# Shaping a nanobody against YodB

The target was YodB, a bacterial transcriptional regulator of the helix-turn-helix type.

Target sequence: MARREQLADNTHEPLAKLLRILSSPWTMLLLHRLHVEGPKRFGELKRRLGAISTKTLTERLRMLEGEGWLTRHYEPTVPPQVTYAITERVLELDGVMQELDRIAERWYGQDRK

Starting nanobody: QVQLVESGGGLVQPGGSLRLSCAASGFTISDYQMYWVRQAPGKGPEWLSHMSVKGNYIKYTDSVKGRFTISRDNAKNTLYLQMNSLKPDDTAVYYCVALGASPGGSSYWGQGTQVTVSS

Here is the predicted structure of the unmutated complex.
Amino acid sequence: MARREQLADNTHEPLAKLLRILSSPWTMLLLHRLHVEGPKRFGELKRRLGAISTKTLTERLRMLEGEGWLTRHYEPTVPPQVTYAITERVLELDGVMQELDRIAERWYGQDRK
Amino acid sequence: QVQLVESGGGLVQPGGSLRLSCAASGFTISDYQMYWVRQAPGKGPEWLSHMSVKGNYIKYTDSVKGRFTISRDNAKNTLYLQMNSLKPDDTAVYYCVALGASPGGSSYWGQGTQVTVSS
Repeated sequence: MARREQLADNTHEPLAKLLRILSSPWTMLLLHRLHVEGPKRFGELKRRLGAISTKTLTERLRMLEGEGWLTRHYEPTVPPQVTYAITERVLELDGVMQELDRIAERWYGQDRK
Repeated sequence: QVQLVESGGGLVQPGGSLRLSCAASGFTISDYQMYWVRQAPGKGPEWLSHMSVKGNYIKYTDSVKGRFTISRDNAKNTLYLQMNSLKPDDTAVYYCVALGASPGGSSYWGQGTQVTVSS
């Protein structure tokens, strides 16, 4: 049986990788907007996130696409527009996001006053 | 060669039902994420429902949840939207949209079908 110190090495552990991605600033909110509201263009997503910088949003979108969590799609418009959509991986998080919504409402729902 | 064709729209009274169809040709719909989208005059597009490539995840926007049902028939290469308890606010052009699973993939849109809910 492997020793616990070897099992505690999380350099390549799947959960550690998942949590590093999710914990990047803005990432969970970005995914939540796309999950709940559907595909969005860059400017729409930036407006829905609020104070995110263009540089930060660009970096997050490139990282998430590289991980296979988002895809980019060209729309048949003039000029052509790029739309970001979630993939199957993000759909698997639906239950997690719903539970986070429920908990956030329970803990912070009174703060809206 | 690639085509999505919506049908089944029309005029219906409030409380009524319609079933929209979206027939695909030139590609296999089960290889794509499929959406229903509507656009009312003067409004931006509203993404109503999403079916994953595998069909095992289905999402609805709150405005239609409980009233609309997305489904597909892979043998007929056709996507459906069953719309019940229709309201005047549901009046719009309805589109089906296919988004490829690969990065940088194209989207395909149908021409749209008009749904009008009015007494």

The site on YodB spanned a helix and loop (H35 to P39), strands carrying H73, E75 and I86, and a helix bearing E88, L91 and D94. Numbering is sequential along each chain, without an antibody scheme. All structures and binding effects here were computed predictions, not measurements.

Each trial made replacements in the nanobody and was compared with the template, the best design up to that point.

## Trial 1

The replacements were L to W at position 99 and G to L at position 104, both in CDR3. L99 had rested against target H73, and G104 had shared a backbone hydrogen bond with target R72.

With both made, predicted binding went down. No reliable pose emerged, perhaps because the larger side chains crowded the target strand.

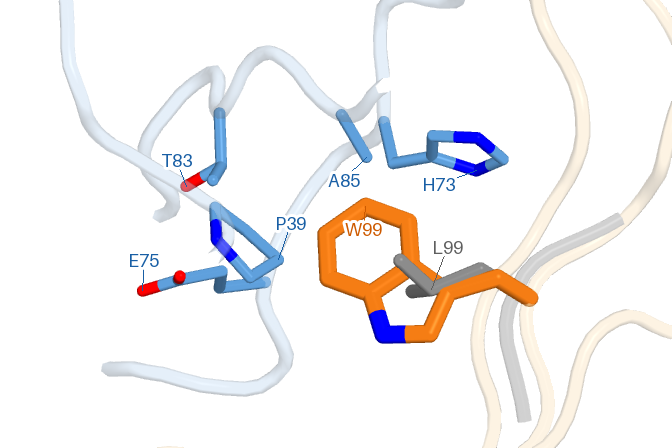
L to W at position 99 near target P39, H73 and E75, with the old side chain gray, the new orange and target residues blue. Here and below, any dashes link polar atoms that lie close in one sampled model; the text counts only contacts that most of the models share.

## Trial 2

This trial combined Y to S at position 57, in CDR2, with L to G at position 99. The old residues had lain against target L91 and H73, respectively.

The prediction placed the variant far below the template. Its pose was uncertain, plausibly because two nonpolar contacts were stripped away together.

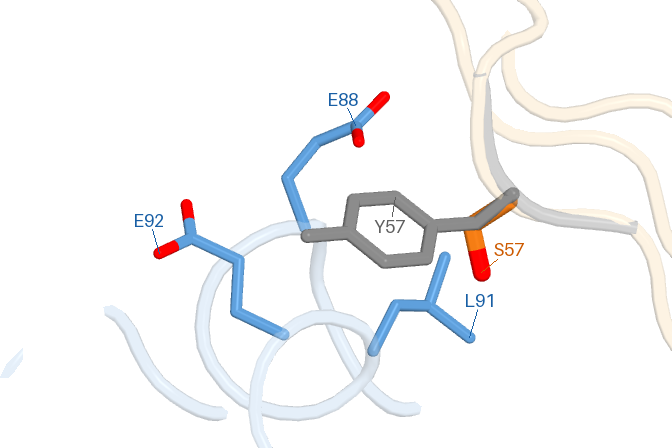
Y to S at position 57, overlaid on the earlier pose, near target E88, L91 and E92.

## Trial 3

The replacement was S to T at position 102, where the CDR3 serine had grazed target T71.

Introducing it improved predicted binding, and the variant became the template. Threonine still only grazed T71, while framework W109 gained packing against target E75 and W47 lost it against target G38. The local contact did not explain the gain.

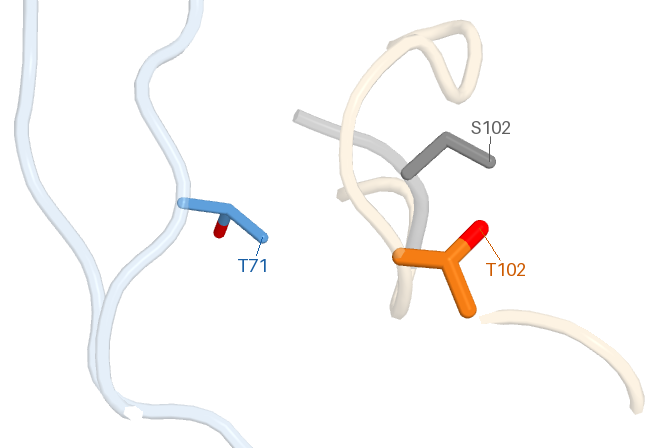
S to T at position 102 beside target T71.

## Trial 4

Consider Y to L at position 35, in CDR1, with Y to M at position 57. Y35 had covered target P39, and Y57 target L91 and D94.

Predicted affinity was sharply lowered, with no dependable pose. Aromatic rings stack well on proline, and flexible aliphatic chains may have been poor substitutes at either position.

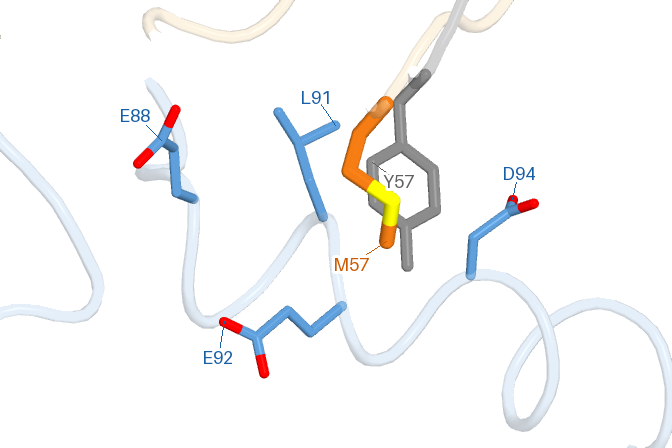
Y to M at position 57 near target L91 and D94.

## Trial 5

Y to S at position 57 came with T to D at position 102. Y57 had packed against target L91 and D94, while T102 had brushed target T71.

The variant was predicted to bind more weakly than the template. S57 only skimmed target H35, L91 and D94, and D102 still brushed T71. Lost ring packing was a likely cost. That a pose survived with S57 suggested that losing L99 had mattered in trial 2.

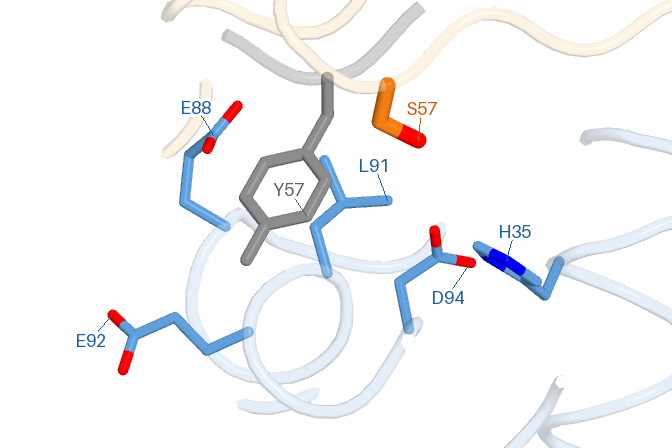
Y to S at position 57 near target H35, L91 and D94.

## Trial 6

The replacements were Q to D at position 33, in CDR1, and V to I at position 53, in CDR2. Q33 had hydrogen-bonded to the backbone of target I86. V53 had packed against target E88 and bonded to it through its own backbone.

With these made, predicted binding fell steeply, and no credible pose remained. Aspartate is shorter than glutamine and lacks its hydrogen-bond donor, and its charge may have repelled E88. Isoleucine's share was unknown.

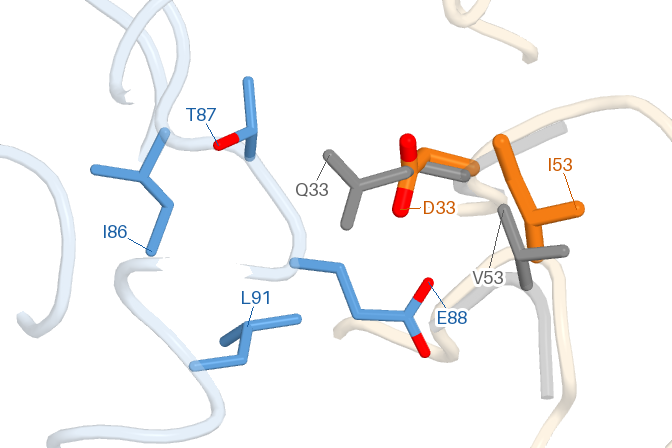
Q to D at position 33 and V to I at position 53 near target I86 and E88.

## Trial 7

This trial paired L to T at position 99 with S to N at position 107. Both CDR3 residues had leaned on target H73.

The modelled variant ranked far below the template and could not be placed with confidence. Either replacement may have spoiled the fit around the histidine ring.

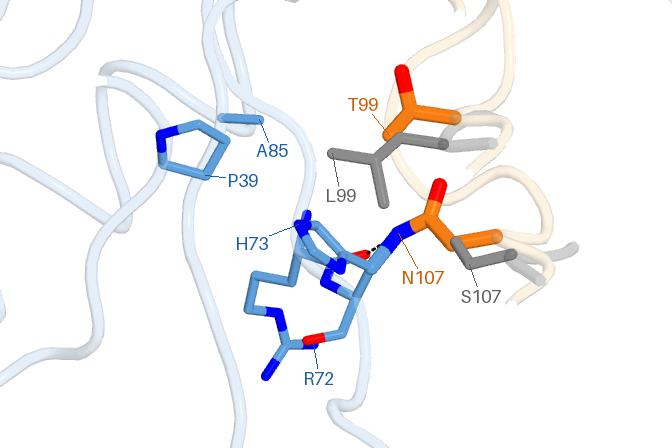
L to T at position 99 and S to N at position 107 near target P39 and H73.

## Trial 8

V to K at position 53 accompanied G to S at position 100. V53 had packed against and backbone-bonded to target E88, and G100 had lightly touched target T71 and H73.

Together they greatly impaired predicted binding. Both positions kept their contacts, but lysine formed no salt bridge with E88. Packing of S107 on target H73 and of W109 on target E75 disappeared, suggesting that this edge of the interface had shifted.

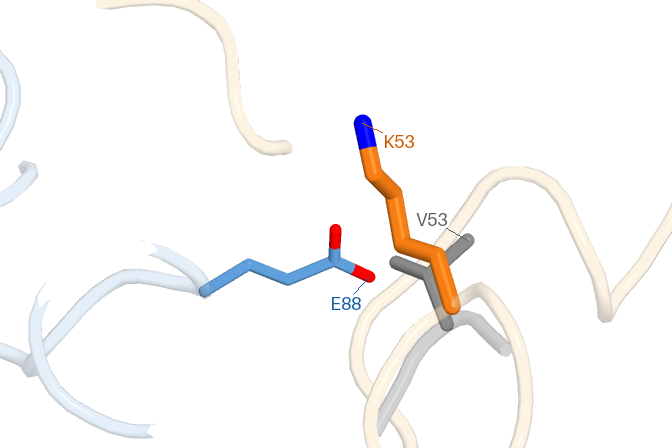
V to K at position 53 beside target E88.

## Trial 9

Consider L to H at position 99 with S to N at position 107, again the two residues resting on target H73.

Predicted affinity was greatly lowered, and the pose was unresolved. A polar ring may have suited this spot less than leucine, although N107, shared with trial 7, could have explained both results.

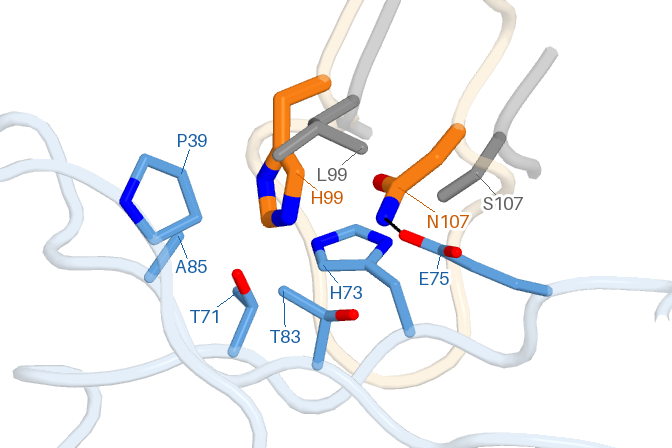
L to H at position 99 and S to N at position 107 near target H73 and E75.

## Trial 10

The replacements were Y to F at position 57 and G to Q at position 105. Y57 had covered target L91 and D94, whereas G105, in CDR3, had no consistent contact.

The variant was predicted to bind more tightly and became the template. F57 kept both contacts and added target H35, while Q105 found no steady partner. Dropping the hydroxyl may have let the ring settle better, but an indirect effect of Q105 remained possible.

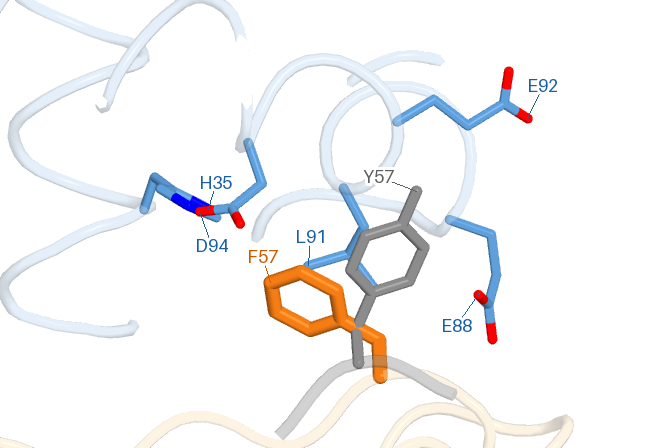
Y to F at position 57 near target H35, L91 and D94.

## Trial 11

Y to D at position 35 was combined with L to F at position 99. The old side chains had met target P39 and H73, respectively.

With this pair, predicted binding dropped sharply, leaving no trustworthy pose. A carboxylate was probably a poor cover for proline, and phenylalanine may have been too bulky.

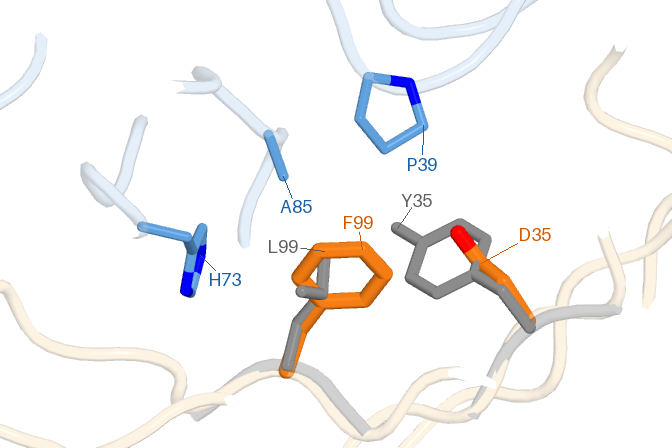
Y to D at position 35 and L to F at position 99, overlaid on the earlier pose, near target P39 and H73.

## Trial 12

The replacement was K to E at position 54, a CDR2 residue that had just reached target E88.

The prediction put it below the template. Contact stayed marginal, so the likely cause was electrostatic: a negative charge had replaced a positive one beside an acidic residue.

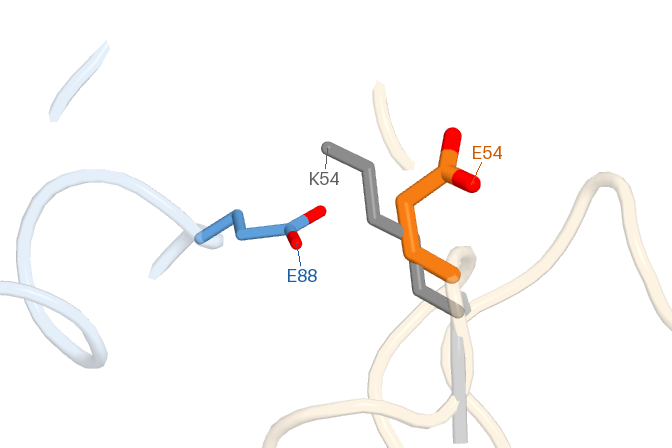
K to E at position 54 beside target E88.

## Trial 13

The replacement was S to D at position 107. In this template, the serine had hydrogen-bonded to target H73.

Introducing it severely impaired predicted binding, although D107 both bonded to and packed against H73. The contacts did not explain the loss; extra bulk or a charge near target E75 might have.

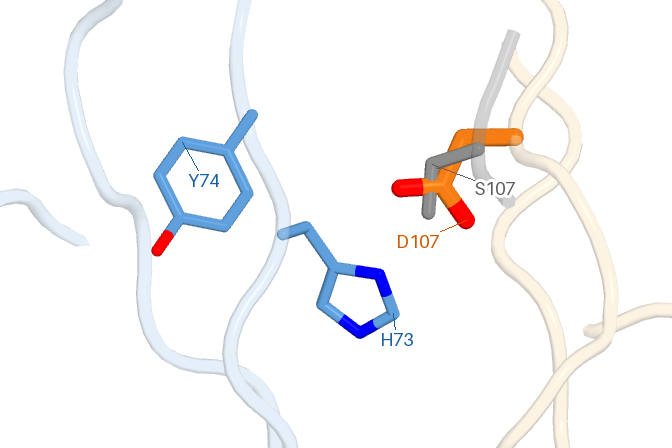
S to D at position 107 near target H73 and Y74.

## Trial 14

Consider F to Y at position 57 with S to F at position 107. F57 had covered target H35, L91 and D94, and S107 had bonded to target H73.

Predicted affinity was much lowered. Y57 touched target L91 and E92, and F107 lay against target P39, H73 and T83. Binder residues 104 and 105 gained backbone bonds to the target, but W109 lost target E75 and P76. Since earlier templates had accommodated Y57, displacement by the bulky F107 seemed likelier.

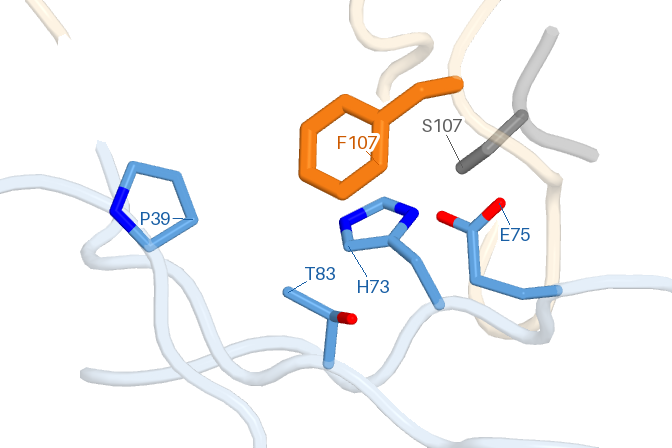
S to F at position 107 near target P39, H73 and T83.

## Trial 15

This trial joined Y to D at position 35 with F to T at position 57. The rings had rested on target P39 and on target H35, L91 and D94, respectively.

The variant was predicted to bind far more weakly and had no convincing pose. As in trial 4, removing both rings probably cost too much packing.

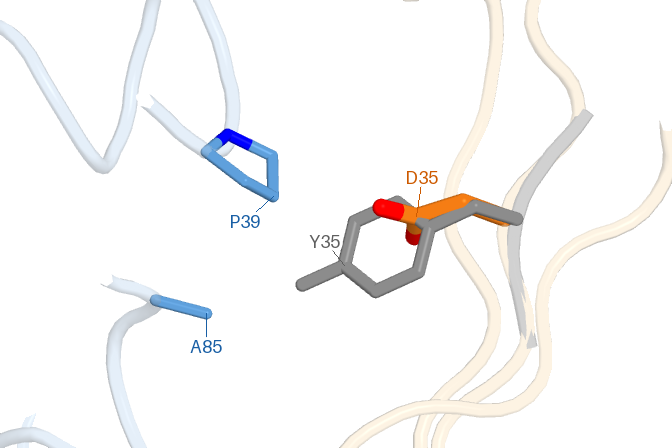
Y to D at position 35, overlaid on the earlier pose, near target P39 and A85.

## Trial 16

The replacements were Q to T at position 33 and V to K at position 53. Q33 had bonded to the backbone of target I86, and V53 had engaged target E88.

With both made, predicted binding went far down. K53 retained valine's contacts, but T33, probably too short, lost I86 and only grazed target E88 and L91. Binder H50 lost target L91, and F57 traded target H35 for E92. A new salt bridge from binder K59 to target D94 evidently did not compensate.

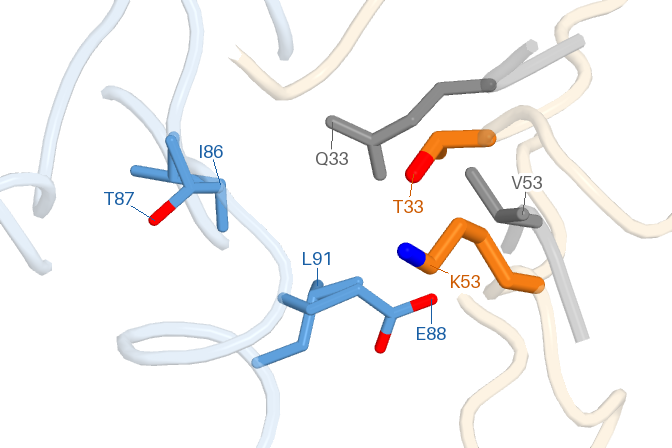
Q to T at position 33 and V to K at position 53 near target I86, E88 and L91.

## Trial 17

V to S at position 53 came with G to A at position 100. V53 had packed against and backbone-bonded to target E88, and G100 had skimmed target T71 and H73.

The prediction placed the variant above the template, which it replaced. S53 kept the backbone bond and added a side-chain hydrogen bond to E88, while A100 also brushed target I86. Binder Q33 and A101 now packed against E88, with A101 adding a backbone-to-backbone bond. The small serine may have let the loops close around the glutamate, or alanine may have steadied CDR3.

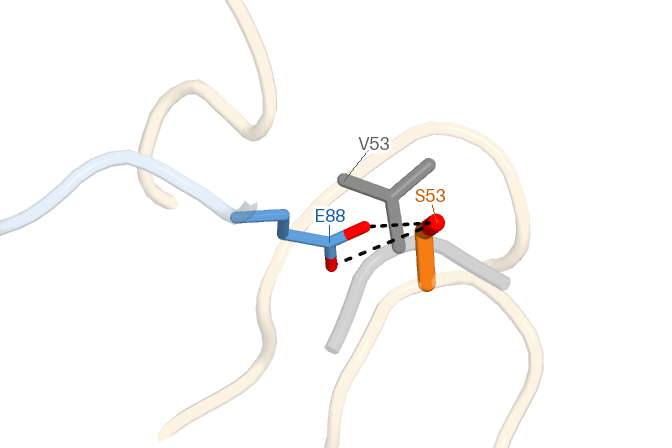
V to S at position 53 beside target E88.

## Trial 18

The replacements were P to L at position 103 and S to T at position 107. P103 had sat against target G68 and T87, and S107 against target H73.

Together they strongly impaired predicted binding. L103 kept G68 but exchanged T87 for target T71, and T107 hydrogen-bonded to H73. Losing proline's rigidity or enlarging residue 107 could each have disturbed CDR3.

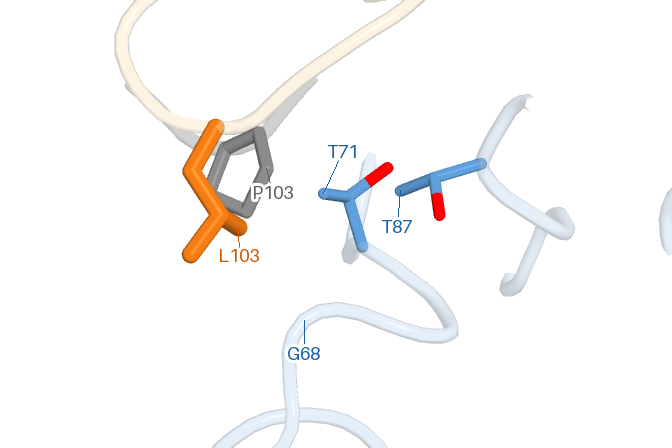
P to L at position 103 near target G68, T71 and T87.

## What YodB favored

The best design came from trial 17 and carried S53, F57, A100, T102 and Q105. It had a confidently modelled interface and was predicted to bind far better than the start.

Final nanobody: QVQLVESGGGLVQPGGSLRLSCAASGFTISDYQMYWVRQAPGKGPEWLSHMSSKGNFIKYTDSVKGRFTISRDNAKNTLYLQMNSLKPDDTAVYYCVALAATPGQSSYWGQGTQVTVSS

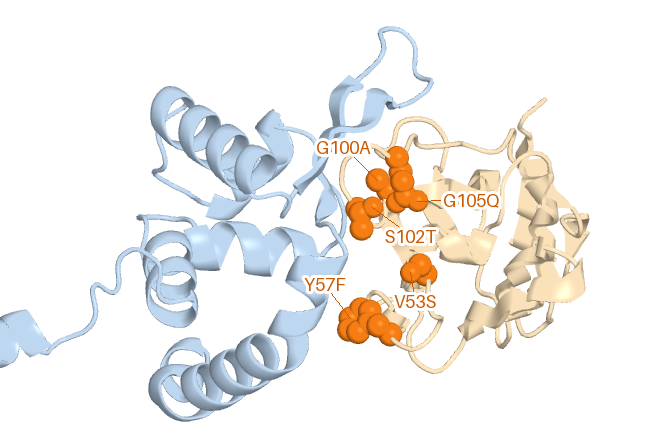
The final complex, with the target pale blue, the nanobody pale orange and side chains differing from the start as orange spheres.

The predictions favored aromatic rings at binder positions 35 and 57, with tyrosine on target P39 and phenylalanine across target H35, L91 and D94. Target H73 was best served by leucine at 99 and a small serine at 107, with binder W109 on target E75 and P76. Around target I86 and E88, they favored glutamine at 33, serine at 53 and the backbone of A101, while binder P103 covered target G68 and T87. Most of these preferences were inferred from paired replacements.

The clearest things to avoid were acidic residues at 54 and 107, each tested alone. The predictions also disfavored variants that removed either ring, shortened Q33, put lysine at 53, replaced L99 or enlarged S107, even when new contacts appeared.